The target is a peptidylprolyl isomerase from Pseudomonadota.

Target sequence: MNIYPTVLLQTPLGNITIKLFLQAAPITVTNFLHYVDKHLFDGSSIFRIVTDNNANQSEDANAKINVIQAGLPPEHPDLLAGIAHETTKETGISHLDGTISMARFEPGTADGSFFFCINNQPELDYGGRRYDDGLGFAAFGRITKGREVLDLIYQKAEQQEYLKDEITIIAITRC

Starting minibinder sequence: MSDKDPKDMTEEELYETGGEILRVYTRASKAGEPLPEDEVEKLKGIADRLGVDSTVELDELVKAMIVAVRPKV

Folding the sequences together gives this model.
Amino acid sequence: MNIYPTVLLQTPLGNITIKLFLQAAPITVTNFLHYVDKHLFDGSSIFRIVTDNNANQSEDANAKINVIQAGLPPEHPDLLAGIAHETTKETGISHLDGTISMARFEPGTADGSFFFCINNQPELDYGGRRYDDGLGFAAFGRITKGREVLDLIYQKAEQQEYLKDEITIIAITRC
Amino acid sequence: MSDKDPKDMTEEELYETGGEILRVYTRASKAGEPLPEDEVEKLKGIADRLGVDSTVELDELVKAMIVAVRPKV
């Protein structure tokens, strides 16, 4: 049994290898792998980059974040139903540099959009201040190769958080 | 598609139904067809609940709603 499935995320800027924590976050990892196995992320995009310089001041919660967000857009016809929320308290997976995690609204709404942490992001953990409900975000893996590719992507940040020139995800595949 | 009036929707239902209408819009646009009038009215009601300006033209409303219903970090 492979308790640490690994995926390769391919971009025009390079490739990133991601280790997934299946035992710790089984609901979240299983959902992510469903998109991978169905090739649903192929041709999707990195569409939002949040830096200290471009963060939306008036709409940001109680804490600033540094993330790269990607995945399927909300109008994508093959989005799956939202999944039960697996908190960092339950899983023991913290939002550290290179952690992959799920974007969401209320608990139960995560589906096909994920993000990478740039540096440690403790306000995204359970009890953190990024989201009002205090439940944080569902971290489920980390980068094991290609961390420098994240830096190249991060340098593509624009003056607003949402990119006009989105970066293609060529594919995400098992490796 | 939900028949529920947007004023009675939970926040989760607003995001989910808003996304569903956007998917209908995408399919209709590819087919060269308008978004049905009842879906336009429902999208406007959802926009009002989410604080999105619903008085703009439909194309602008759709662009704003795509951002509004994207999952957040």

All structures and binding outcomes described here are computational predictions, and none has been measured.

## Design 1: R70V and P71Q

Both mutations fall in the binder's C-terminal tail. Arg70 rests against target Phe47 and Pro74, while Pro71 contacts target Ala103, Arg104, Phe105 and Ser113 and hydrogen-bonds through its backbone to target Gln69. The predicted effect is negative, and the starting design remains the parent. No reliable bound structure emerges; lost proline rigidity or a shorter reach at position 70 could be responsible.

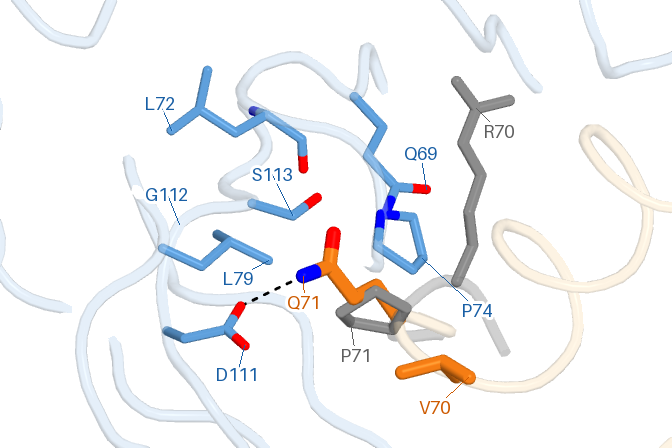
P71Q and R70V, with old side chains in gray, new ones in orange, and target residues including Gln69, Pro74 and Ser113 in blue. The close-ups each come from a single predicted structure, whose polar contacts are dashed; only those that persist from model to model count as bonds in the text.

## Design 2: K72R

Tail residue Lys72 forms a backbone-to-backbone hydrogen bond with target Arg104 and lies against target Phe105. K72R is expected to help, and this design becomes the parent. Arginine keeps both interactions, while binder Val67 loses contact with target Tyr162. The contacts do not explain the gain, although a flat guanidinium group may suit the aromatic ring.

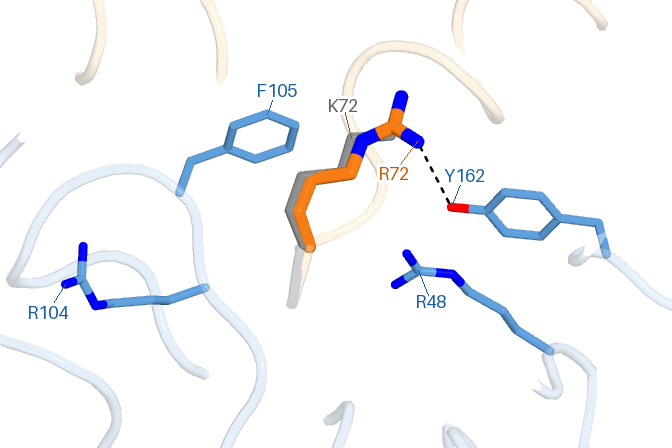
K72R with target Arg104, Phe105 and Tyr162.

## Design 3: E12V

Glu12, in the binder's first helix, touches target Thr109. E12V is predicted to be roughly neutral and is not kept. Valine contacts target Glu106 instead, apparently an even exchange.

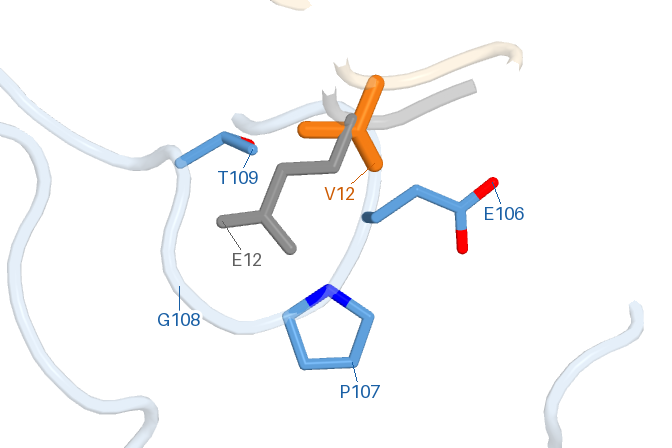
E12V with target Glu106 and Thr109.

## Design 4: G19F and A68M

Binder Gly19, in helix 1, only grazes target Pro74, and Ala68, in helix 3, just reaches target Phe105. The design is far inferior by the score, so the parent stands. Its placement on the target is uncertain. One or both larger side chains may crowd a closely fitting surface.

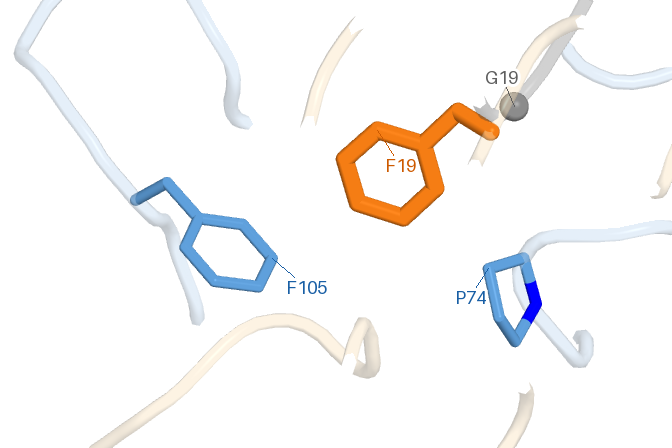
G19F with target Pro74 and Phe105.

## Design 5: V69L and R72K

Val69, at the end of binder helix 3, contacts target Pro74, and Arg72 engages target Arg104 and Phe105. The score is essentially unchanged, and neither mutation is adopted. Both new residues preserve these contacts. Elsewhere, binder Val67 regains target Tyr162 and binder Arg70 adds contacts with target Leu72 and Pro73, while binder Thr26 loses its hydrogen bond to the target Glu75 backbone. These shifts may together offset the return to lysine.

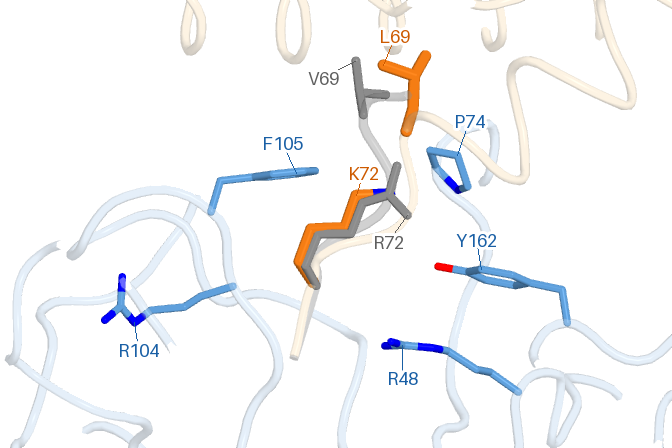
R72K and V69L with target Pro74, Arg104 and Phe105.

## Design 6: R70E and R72V

In the parent's tail, Arg70 meets target Phe47 and Pro74, and Arg72 meets target Arg104 and Phe105. Replacing both is expected to hurt greatly, and the parent is retained. The complex cannot be modelled with confidence. Losing two long, positive side chains while adding an acid may be unfavorable near the target's acidic loops.

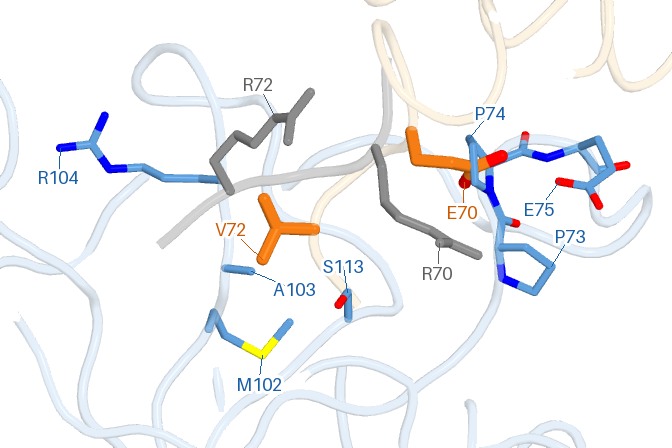
R70E and R72V laid onto the parent's pose, with target residues including Pro74, Glu75 and Arg104.

## Design 7: E12V and E16L

These glutamates sit a turn apart on binder helix 1, where Glu12 touches target Thr109 and Glu16 has no consistent partner. The predicted effect is positive, and both mutations enter the parent. Val12 contacts target Glu106, and Leu16 takes over target Thr109. Because E12V alone is neutral, the gain points to Leu16, alone or with Val12. Added nonpolar contact and less negative charge near Glu106 are plausible reasons.

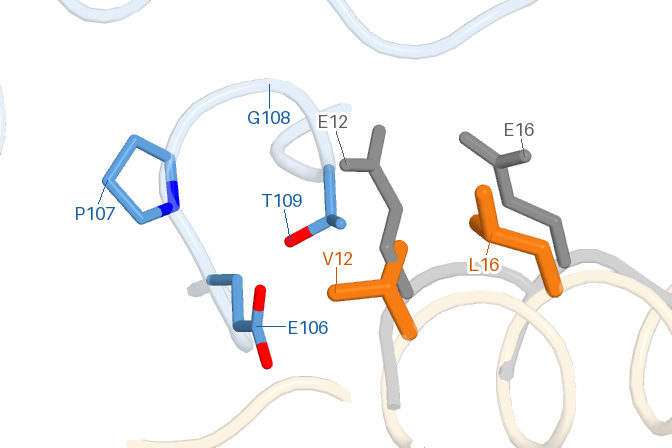
E12V and E16L with the target segment from Glu106 to Thr109.

## Design 8: L16K and V73L

Binder Leu16 rests on target Thr109. The terminal Val73 sits among target Ile65, Val67, Ala103, Phe115 and Leu124, its backbone hydrogen-bonded to target Arg130. By the score, this design is far inferior, and it is dropped. Lys16 finds no stable contact. Leu73 adds target Arg48, Gln69 and Phe137 but leaves Ala103, and binder Arg72 loses target Phe105. Leucine may displace the tail, lysine may forfeit useful packing, or both.

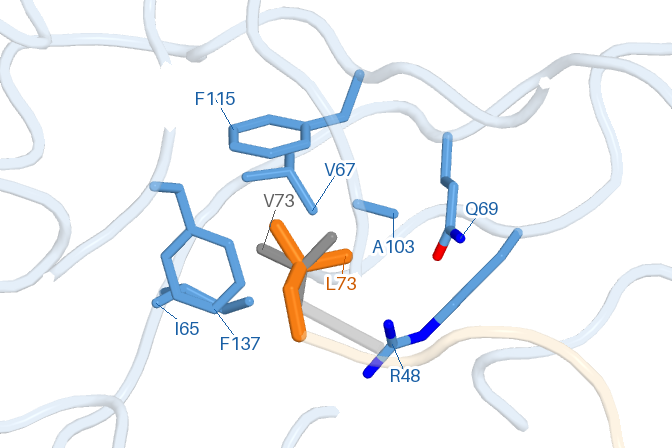
V73L with target residues including Ile65, Val67, Ala103 and Phe115.

## Design 9: R27L and R72E

Arg27, on binder helix 1, lies against target Pro77 and hydrogen-bonds to its backbone; binder Arg72 contacts target Arg104 and Phe105. The pair is expected to hurt and is not carried forward. Leu27 still touches Pro77 but cannot supply the hydrogen bond. Glu72 keeps the existing contacts, while binder Leu16 loses target Thr109 and binder Arg23 loses target Leu79. Either the missing bond or the charge reversal could contribute.

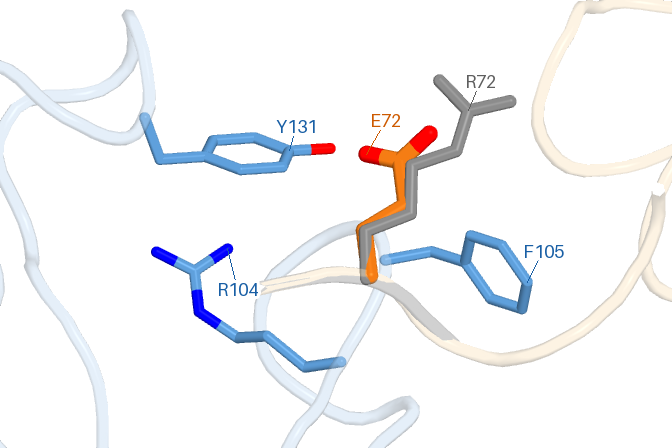
R72E with target Arg104, Phe105 and Tyr131.

## Design 10: G19M and R27L

On binder helix 1, Gly19 skims target Pro74, and Arg27 contacts and hydrogen-bonds to target Pro77. The mutations have a negative predicted effect, leaving the parent in place. Met19 now packs against Pro74, but the Pro77 hydrogen bond disappears and binder Leu16 leaves target Thr109. The added packing seems not to repay these losses, and methionine may itself shift the helix.

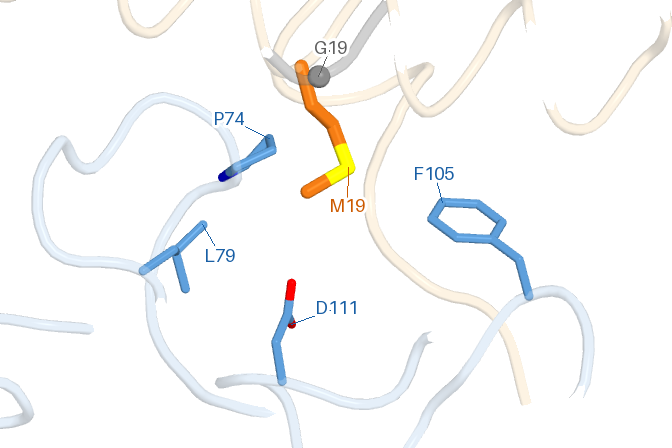
G19M with target Pro74, Leu79, Phe105 and Asp111.

## Design 11: R23Y

Arg23 extends from binder helix 1 to hydrogen-bond with the target Pro74 backbone and contact target Glu75, His76, Pro77 and Leu79. The predicted effect of R23Y is strongly negative, so arginine stays. Tyrosine retains only Glu75. Binder Leu22 and Thr26 both lose that target residue, and binder Leu16 loses target Thr109. Arginine's flexible reach and hydrogen bonding probably anchor the helix to this loop in a way a rigid ring cannot.

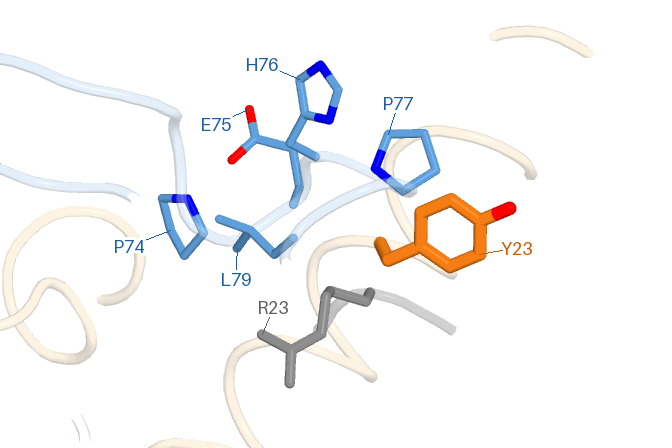
R23Y with target Pro74, Glu75, His76, Pro77 and Leu79.

## Design 12: V69T and R70Y

Where binder helix 3 meets the tail, Val69 touches target Pro74, and Arg70 in this parent touches target Pro74 and Tyr162. The design is superior by the score and becomes the parent. Thr69 keeps Pro74, and Tyr70 spans target Phe47, Pro73, Pro74 and Tyr162. Binder Val67 also gains Tyr162, although binder Leu16 loses target Thr109 and binder Arg27 loses its hydrogen bond. A ring plausibly suits this aromatic, proline-rich patch, but neither mutation is tested alone.

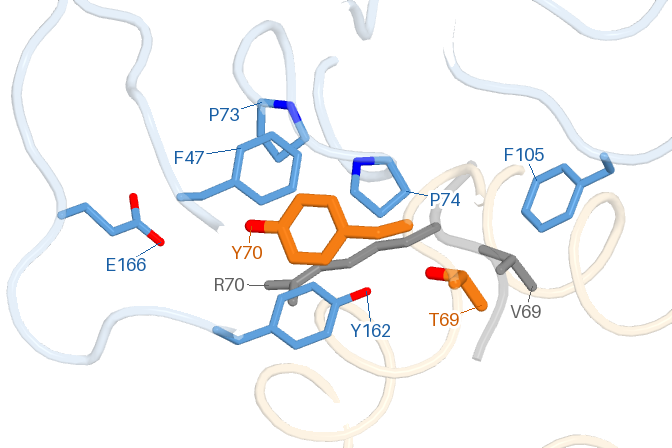
R70Y and V69T with target Phe47, Pro73, Pro74 and Tyr162.

## Design 13: L16I and I66K

Binder Leu16 now lies against target Phe105, and Ile66, in helix 3, against target Pro74 and Glu75. Together the mutations are expected to hurt, and neither is kept. Ile16 hardly reaches Phe105, while Lys66 holds both contacts and adds a salt bridge to Glu75. That charge pair may be worth less than the nonpolar packing given up.

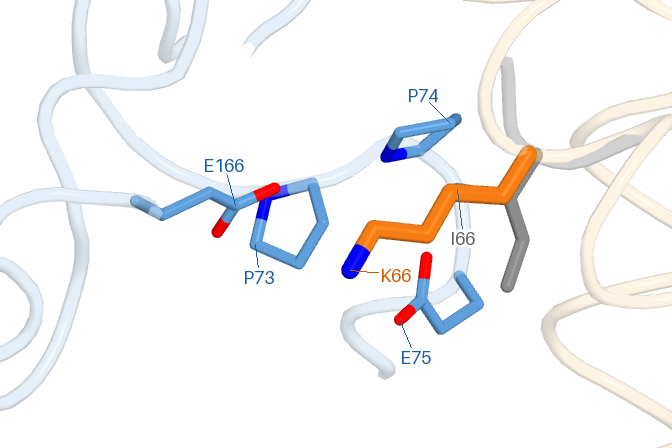
I66K with target Pro74, Glu75 and Glu166.

## Design 14: R27N

Binder Arg27 still contacts target Pro77, now without a hydrogen bond. R27N is inferior by the score, and the parent is unchanged. The shorter asparagine makes only marginal contact with Pro77, suggesting that reach matters here.

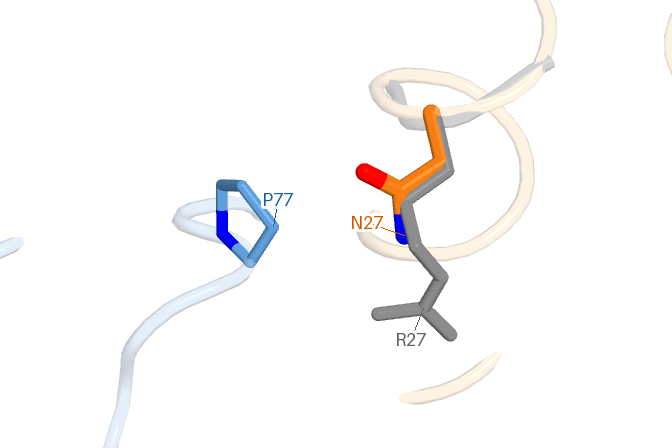
R27N with target Pro77.

## Design 15: A28L and R72E

Ala28, on binder helix 1, has no persistent target contact, whereas Arg72 engages target Arg104 and Phe105. The predicted effect is large and negative, and the design is set aside. Leu28 also lacks a partner and Glu72 keeps both interactions, so contacts do not account for the drop. Design 9 also carries R72E, which hints at an unfavorable charge, but neither design isolates it.

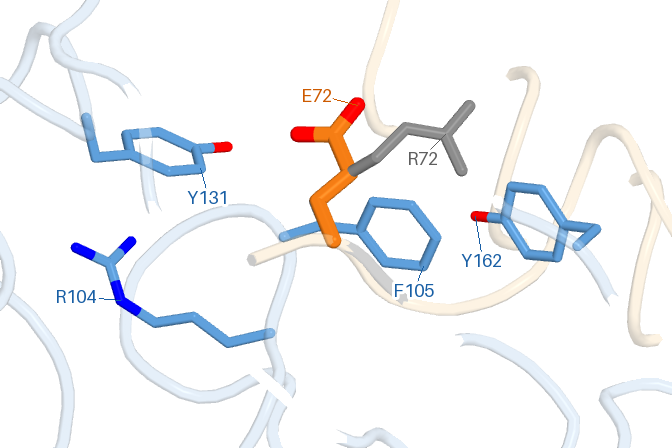
R72E with target Arg104, Phe105, Tyr131 and Tyr162.

## What the predictions favor

Design 12 is the best overall, carrying E12V, E16L, V69T, R70Y and K72R. It is far superior to the start by the score, and its interface is predicted with confidence.

Final sequence: MSDKDPKDMTEVELYLTGGEILRVYTRASKAGEPLPEDEVEKLKGIADRLGVDSTVELDELVKAMIVATYPRV

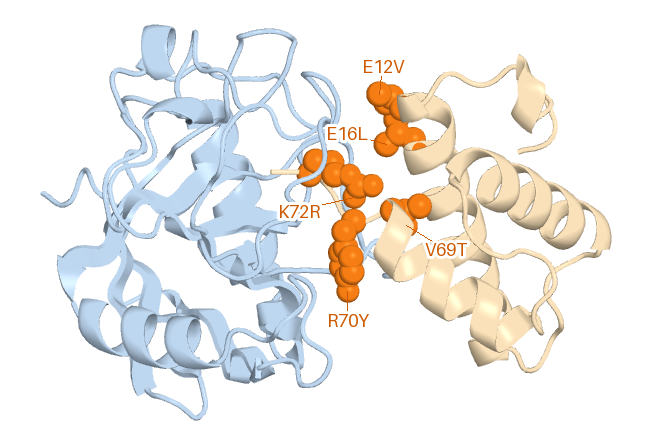
The final complex, with the target in pale blue, the binder in pale orange and side chains that differ from the start as orange spheres.

The predictions favor a binder tail with Val73 in the target's hydrophobic pocket, Pro71 against target residues 103 to 105, and Arg72 pairing its backbone with target Arg104. Just before these, Tyr70, accompanied by Thr69, covers the patch around target Phe47 and Pro74.

On helix 1, they favor long arginines at positions 23 and 27 along the target loop from Pro74 to Leu79, supported by binder Leu22, Thr26 and, from helix 3, Ile66. Uncharged Val12, Tyr15 and Leu16 cover target Phe105.

The predictions argue against tyrosine at binder position 23 and a short side chain at 27. With less certainty, because these mutations come in pairs, they disfavor bulk at 19, 68 or 73, acids at 70 or 72, lysine at 16 or 66, and loss of Pro71.